# Side-chain swaps in a nanobody against a bacterial plasmid stabilization system protein

The target, a bacterial plasmid stabilization system protein: MNLEKNWELKIDPGVYKDLSKIPKNYATKIWDAISYFSNSPYSGDIEKIKGEVNLWRRRVGVYRIFYEIYPKVNFIHILWIERRSSKTY

The starting nanobody, numbered sequentially along its chain: QVQLQESGGGLVQAGGSLRLSCAASGFIDSIYLMGWYRQAPGKEREFVAAITRRGVTNYADSVKGRFTISRDNAKNTVYLQMNSLKPEDTAVYYCAAHDGRYPDEEDYWGQGTQVTVSS

Computed backbone of the complex, before any changes:
């Protein structure tokens, strides 16, 4: 029997709005990454954001997925998507 | 330090309702999750419900549709509305708060409040 751990995904409504503004081929890749969070939110190019209590970032190409991980209750809240901006001052 | 004070437990007949409260005090700015767990005699403590800082709720399957967790940010208080109570809901209910501030991540627990559901 496979006892693989699955995380519950809770997707903020704004994520669907963000994805609708993204070209289809990139939106698909982002969605695939989001869907994989149910297996593990800790894989891939991720970073916990300094100065925040529980905010994480996962890079997917030029885009970033922002989310919160709740290990105590085994769910993940996907919050928003943004395109990586060039650094400027 | 965070202190949690539960209230609202008691004896109720099956089908009845109770509302539990958990007031949080102290250094609560880094609490990212608050919730309720319960422990019946001779059983392991089990998850009941939780609510995030953003108000997102999560429930154990056994209580979905009957229990509702909510919070009052002004009072730093989390509530568990328990409806359609069953004898199997009988347990000590513990409030929990989870601090995610690295490196001082900690879990805080209340003293527990008894809920007894008679048939």
């Amino acid at each position: 029997m496979n006892l693989e751990k699955n995380w519950e995904l809770k997707i903020d409504p704004g994520v669907y709005k963000d994805l609708s503004k993204i070209p289809k081929n990139y939106a698909t890749k982002i969605w695939d990454a989001i869907s994989y969070f149910s297996n593990s939110p800790y894989s891939g190019d991720i970073e916990k954001i300094k100065g925040e209590v529980n905010l994480w970032r996962r890079r997917v190409g030029v885009y970033r997925i922002f989310y919160e991980i709740y290990p105590k209750v085994n769910f993940i809240h996907i919050l928003w998507i943004e395109r990586r901006s060039s650094k400027t001052y | 330090q965070v202190q949690l004070q539960e209230s609202g437990g008691g004896l109720v007949q099956a089908g009845g309702s109770l509302r539990l409260s958990c007031a949080a005090s102290g250094f609560i700015d880094s609490i990212y999750l608050m919730g309720w767990y319960r422990q019946a005699p001779g059983k392991e403590r089990e998850f009941v419900a939780a609510i995030t800082r953003r108000g997102v709720t999560n429930y154990a399957d056994s209580v979905k549709g009957r229990f509702t967790i909510s919070r009052d940010n002004a009072k730093n208080t989390v509530y568990l509305q328990m409806n359609s109570l069953k004898p199997e809901d009988t347990a000590v209910y513990y409030c929990a708060a989870h601090d995610g501030r690295y490196p001082d991540e900690e879990d805080y627990w209340g003293q527990g409040t008894q809920v007894t559901v008679s048939s």

All structures and binding effects here are model predictions, and experiments might show something different.

## 1. Tyr32Phe + Gly100Phe

This pair is flagged for a predicted loss of affinity. In the starting binder, CDR1 Tyr32 rests against target Asn54 and Tyr70, while CDR3 Gly100 only grazes target Lys48 and Val53. The swaps remove a hydroxyl and put a ring where there was no side chain. The variant has no reliable pose to show which matters, and the starting sequence remains the working design.

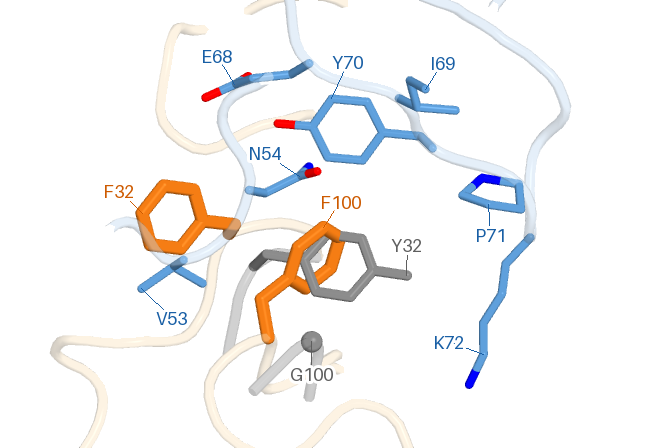
Tyr32Phe + Gly100Phe near target Val53, Asn54 and Tyr70, with old side chains in gray, new ones in orange and target residues in blue. Here and below, any dashes link polar atoms that lie close in one sampled model; the text follows the consensus of the predictions, so the two can differ.

## 2. Ala50Thr + Thr52Asn

Predicted affinity goes down with these CDR2 swaps, so neither is kept. Binder Thr52 lies against target Tyr70 and Phe75, and binder Ala50 just reaches target Val73. Enlarging both together may crowd this hydrophobic patch, though the variant cannot be placed well enough to check.

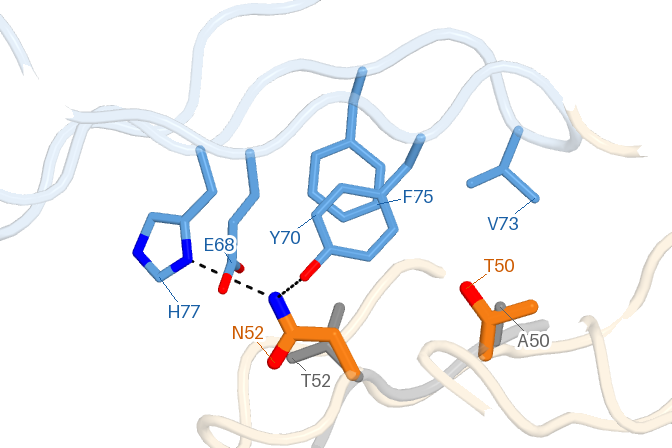
Ala50Thr + Thr52Asn beside target Tyr70, Val73, Phe75 and His77.

## 3. His98Phe + Gly100Glu

Grafting these swaps onto the working design is predicted to loosen its grip, and the variant is set aside. Binder His98, in CDR3, leans on target Lys72. Phenylalanine removes that ring's polarity, while glutamate adds charge and restricts the backbone at binder position 100. With the new pose uncertain, contacts do not explain the loss.

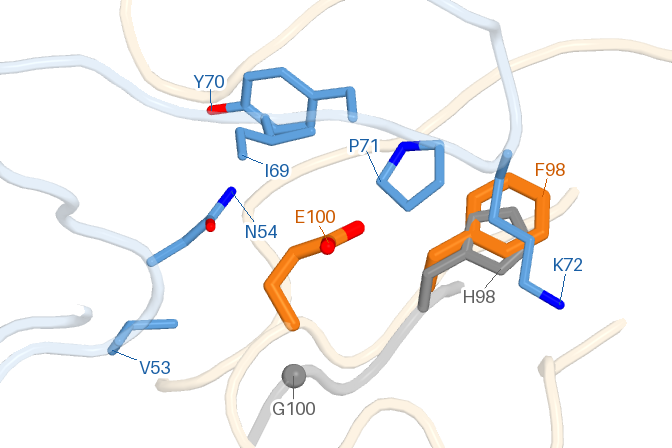
His98Phe + Gly100Glu with target Val53, Asn54, Tyr70 and Lys72.

## 4. Tyr32Phe + Val56Leu

The model suggests that this pair weakens binding, so the working design stands. Binder Val56, in CDR2, nestles against target Lys10, Phe75 and His77, where the longer leucine may not fit. That is only an inference: there is no dependable pose, and binder Tyr32 also loses its hydroxyl.

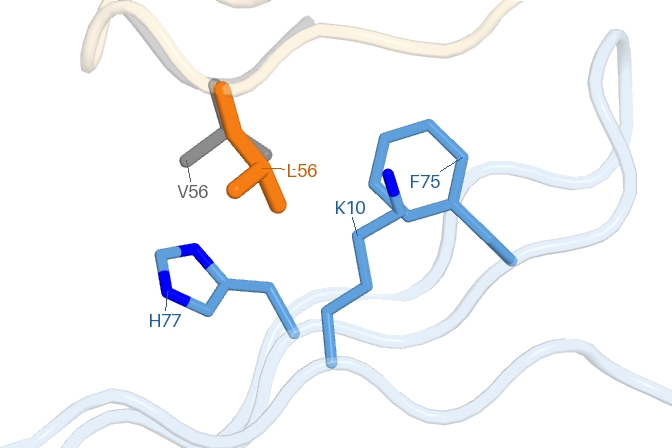
Val56Leu next to target Lys10, Phe75 and His77.

## 5. Thr52Asp + Arg54Ile

The computed call on binding is unfavorable, and both swaps are dropped. Binder Arg54, in CDR2, forms a salt bridge with target Glu68 and also contacts target Leu79. Isoleucine cannot make that bridge, and aspartate puts a charge where binder Thr52 meets two target aromatic rings. Either could be costly, but the variant's placement is unresolved.

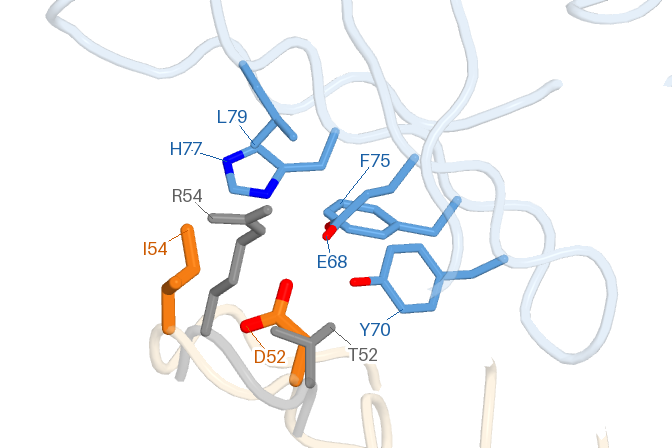
Thr52Asp + Arg54Ile among target Glu68, Tyr70, Phe75 and Leu79.

## 6. Arg54Val + Gly100Ile

In this variant, predicted recognition of the target is far poorer, and it is discarded. The binder again gives up the charge that pairs with target Glu68, and a branched side chain replaces its flexible CDR3 glycine. No trustworthy pose emerges, so the missing salt bridge is a plausible cause without being an isolated one.

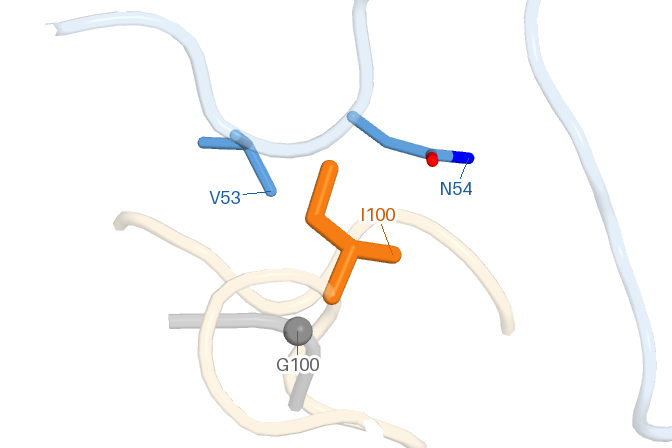
Gly100Ile near target Val53 and Asn54, with the variant laid onto the earlier design's pose.

## 7. Tyr32Ala + Gly100Lys

The prediction flags a possible affinity loss, leaving the working design as it is. Alanine strips away the binder ring that meets target Asn54 and Tyr70. Lysine brings a positive charge to a position near target Lys48, which might repel it. The modeled complex is too uncertain to confirm either effect.

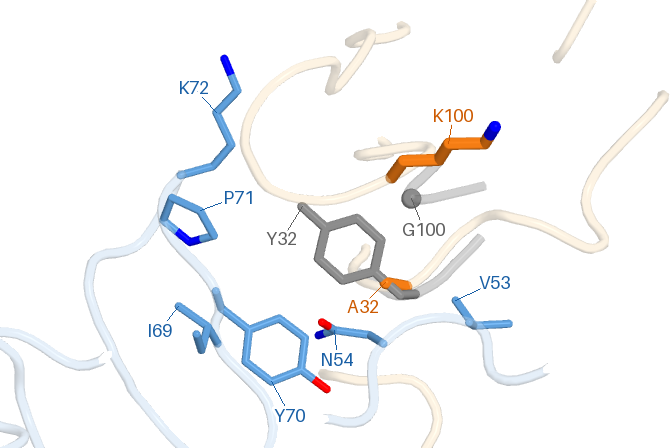
Tyr32Ala + Gly100Lys alongside target Val53, Asn54 and Tyr70.

## 8. Arg54Leu + Asp107Gly

Computed affinity drops sharply, and the pair is not kept. In the working design, binder Arg54 pairs with target Glu68, and binder Asp107 in CDR3 pairs with target Lys72. Neither replacement carries a charge, and the variant finds no convincing pose. Losing these salt bridges probably hurts, although their shares cannot be separated.

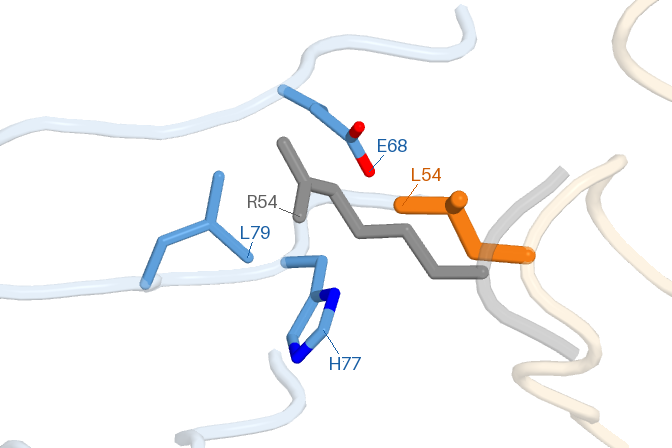
Arg54Leu beside target Glu68, His77 and Leu79.

## 9. Asn58Val + Gly100Glu

Adding this pair improves the binder's predicted grip, and the variant becomes the working design. Binder Asn58, in CDR2, hydrogen-bonds to target Glu8 and touches target Lys10 and Phe75. Valine keeps only the Phe75 contact, which suits its nonpolar surface.

Meanwhile, binder Glu100 reaches where glycine hardly could, forming a salt bridge with target Lys48 and resting against target Val53. Either swap may drive the gain. Gly100Glu also appears in the weaker variant 3, so its partner swap evidently matters.

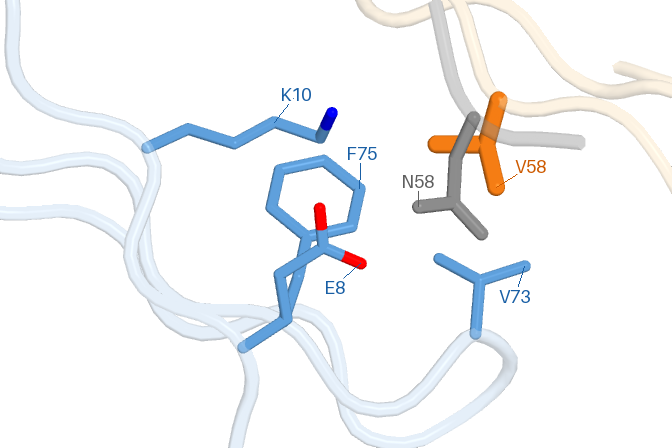
Asn58Val with target Glu8, Lys10, Val73 and Phe75.

## 10. Arg53Leu + Val56Arg

The model suggests much looser binding than the working design's, so both swaps are rejected. Binder Arg53, in CDR2, only brushes target Val53, whereas binder Val56 sits against target Lys10, Phase75 and His77. A long, positive arginine at binder position 56 could bring both crowding and repulsion, though no reliable pose shows this.

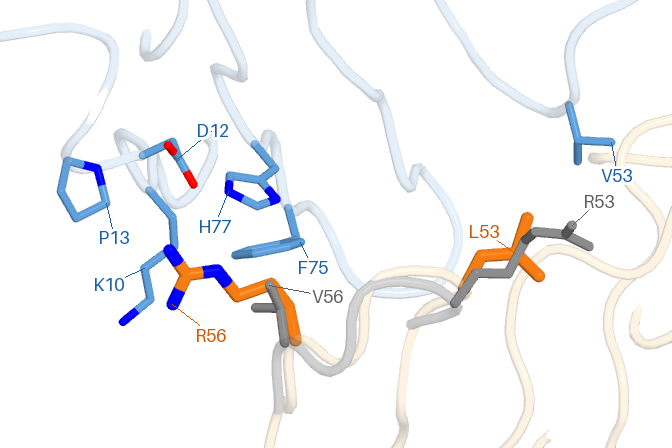
Arg53Leu + Val56Arg near target Lys10, Val53, Phe75 and His77.

## 11. Arg54Ser + Val58Tyr

The predicted effect on binding is strongly unfavorable, and the working design stays. Serine is short and neutral, a poor substitute for binder Arg54 against target Glu68 and Leu79. Tyrosine needs much more room than binder Val58 beside target Phe75. Both are reasonable suspects, but the variant cannot be positioned with confidence.

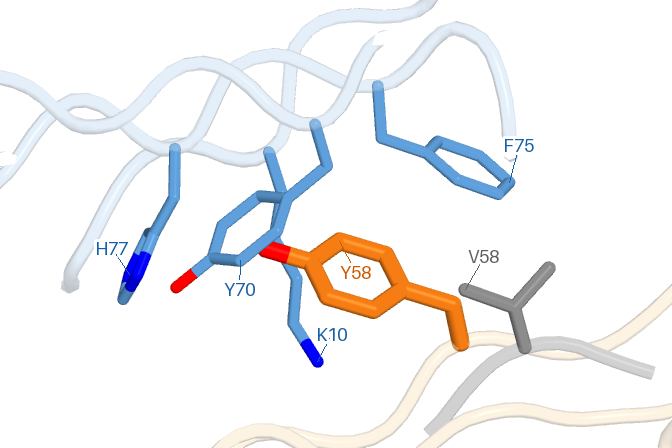
Val58Tyr among target Lys10, Tyr70, Phe75 and His77.

## 12. Val58Phe + Glu100Leu

Recognition is predicted to be poorer in this variant, which is not carried forward. Binder Phe58 touches target Val73 as well as Phe75, but binder Thr52 loses its own contact with target Phe75. Binder Leu100 gives up the salt bridge to target Lys48 and scarcely reaches target Val53. The larger ring may gain its contact at a neighbor's expense.

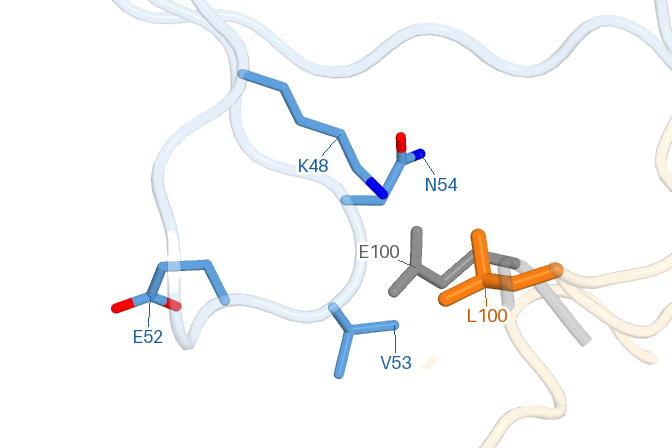
Glu100Leu with target Lys48, Glu52, Val53 and Asn54.

## 13. Ser30Asp + Glu100Leu

This pair is flagged as making little difference to predicted affinity, so the working design is retained. Binder position 30, in CDR1, skims target Val53 with either side chain. Binder Leu100 trades glutamate's contacts with target Lys48 and Val53 for target Tyr70. Binder Tyr32 leaves that tyrosine, and binder Ile31 picks up target Val53. The bridge to target Lys48 thus looks dispensable here, perhaps because repacking compensates.

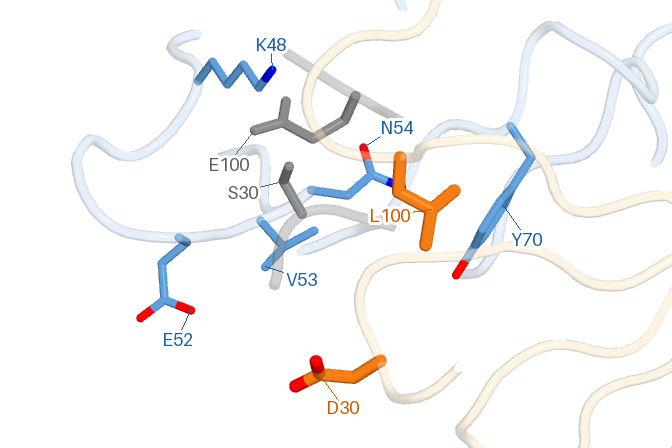
Ser30Asp + Glu100Leu near target Lys48, Val53, Asn54 and Tyr70.

## 14. Thr52Asn + Val56Ala

Grafting on these swaps strengthens the predicted grip, and both enter the working design. Binder Asn52 keeps threonine's contacts with target Tyr70 and Phe75 and adds a hydrogen bond to target His77. Binder Ala56, though smaller than valine, still meets target Lys10, Phe75 and His77.

Elsewhere, binder Arg53 gains a salt bridge to target Glu68, and binder Tyr32 gains contact with target Val53 and Asn54. Binder Glu100 moves from target Lys48 and Val53 to target Asn54 and Tyr70. Since Thr52Asn fares worse alongside Ala50Thr in variant 2, its amide may need the room that small neighbors leave.

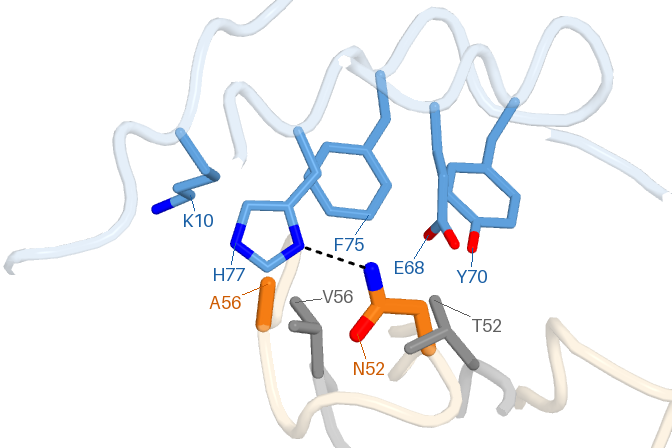
Thr52Asn + Val56Ala beside target Lys10, Tyr70, Phe75 and His77.

## 15. Tyr32Phe + Arg53Tyr

The modeled complex suggests about the same binding, and the pair is not adopted. Binder Phe32 keeps target Val53 but lets go of target Asn54 and Tyr70. Binder Tyr53 replaces the salt bridge to target Glu68 with a hydrogen bond and packing, possibly a fair exchange.

Binder Arg54 stops packing against target Glu68, and binder Thr57 loses its backbone hydrogen bond to target Lys10. Binder Asp107 gains packing against target Lys72. The gains and losses seem to balance.

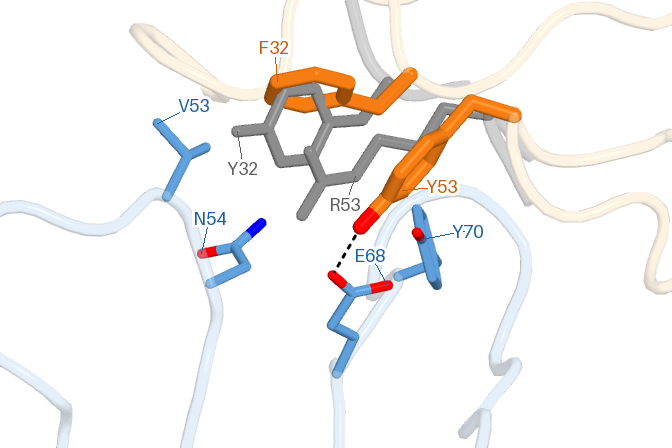
Tyr32Phe + Arg53Tyr with target Val53, Asn54, Glu68 and Tyr70.

## 16. Ala56Leu + Glu100Leu

The computed verdict on binding is strongly unfavorable, so neither swap stays. Despite its size, binder Leu56 loses target Phe75, keeping only target Lys10 and His77. Binder Leu100 holds target Tyr70 but not Asn54, and the bridge from binder Arg53 to target Glu68 disappears. Together with variants 4 and 10, this suggests that bulk at binder position 56 keeps CDR2 from seating well.

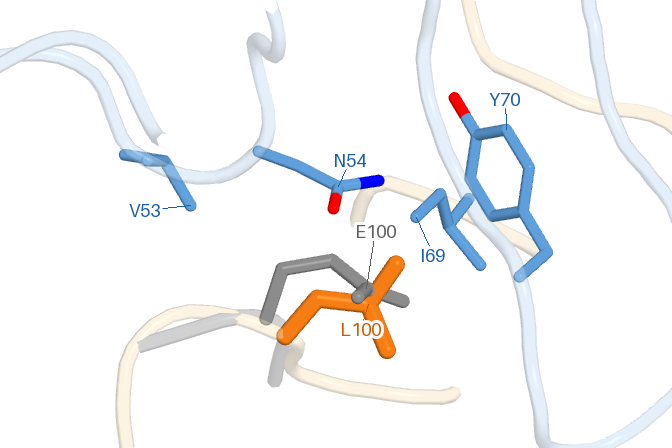
Glu100Leu next to target Val53, Asn54, Ile69 and Tyr70.

## 17. Thr57Ala + His98Phe

Predicted recognition is better in this variant, which becomes the working design. In CDR2, binder Ala57 loses the backbone hydrogen bond to target Lys10 and hardly touches it. Binder Phe98 lies against target Lys72, as histidine does, and its nonpolar ring may better suit the lysine's hydrocarbon stem. The contacts at these positions do not explain the gain, however, and variant 3 shows that His98Phe is no guarantee of one.

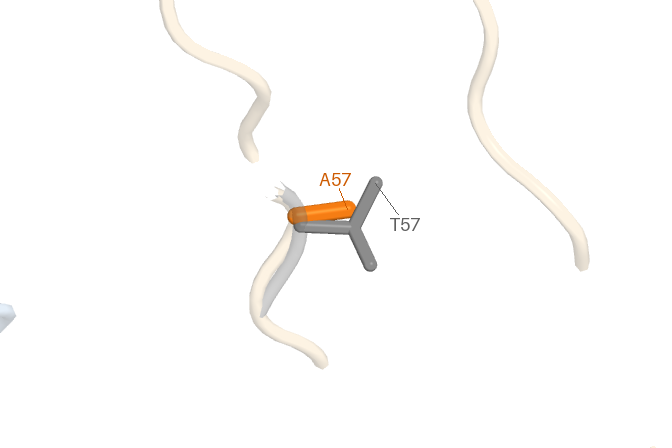
Thr57Ala, with no target residue close enough to be drawn.

## 18. Asn52Thr + Glu100Ala

Predicted affinity falls steeply, and the variant is dropped. Binder Thr52 still meets target Tyr70 and Phe75 but lacks the hydrogen bond to target His77. Binder Ala100 loses target Asn54 and Tyr70 and merely grazes target Val53.

Binder Tyr32 shifts from target Val53 to Tyr70, while binder Val58 and Arg101 lose target Glu8 and Val53, respectively. Shortening both side chains seems to unsettle the wider interface, though neither swap can be blamed alone.

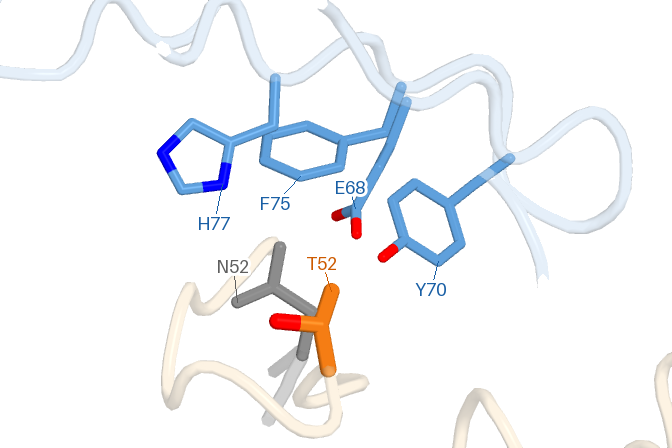
Asn52Thr beside target Glu68, Tyr70, Phe75 and His77.

## The best design and what the predictions favor

The best design overall is variant 17: QVQLQESGGGLVQAGGSLRLSCAASGFIDSIYLMGWYRQAPGKEREFVAAINRRGAAVYADSVKGRFTISRDNAKNTVYLQMNSLKPEDTAVYYCAAFDERYPDEEDYWGQGTQVTVSS

It carries Thr52Asn + Val56Ala + Thr57Ala + Asn58Val + His98Phe + Gly100Glu. It is predicted to bind far better than the starting nanobody, with moderate confidence in the modeled interface.

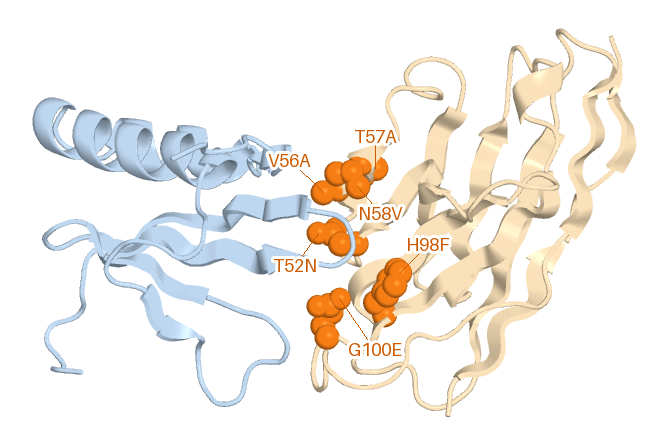
The whole final complex, with the target in pale blue, the binder in pale orange and side chains that differ from the start as orange spheres.

The predictions favor a compact CDR2 against target Tyr70, Phe75 and His77. On the binder, that means Asn52 for its hydrogen bond, a small residue such as Ala56, and a modest hydrophobic one such as Val58. Binder Leu33 and framework Phe47 add nonpolar contact with target Val73, although neither is varied.

They also favor complementary charges: binder Arg54 against target Glu68 and, on thinner evidence, binder Asp107 against target Lys72, which binder Phe98 also touches. Binder Tyr32 and Arg101 cover target Val53. Binder Glu100 ends up against target Asn54 and Tyr70, so its reach may matter more than a particular salt bridge.

The predictions argue against replacing binder Arg54, putting leucine or arginine at binder position 56, or putting an aromatic ring at binder position 58. All of this comes from paired swaps, and context counts: His98Phe + Gly100Glu lowers predicted affinity in the starting nanobody, yet both belong to the best design, alongside a reshaped CDR2.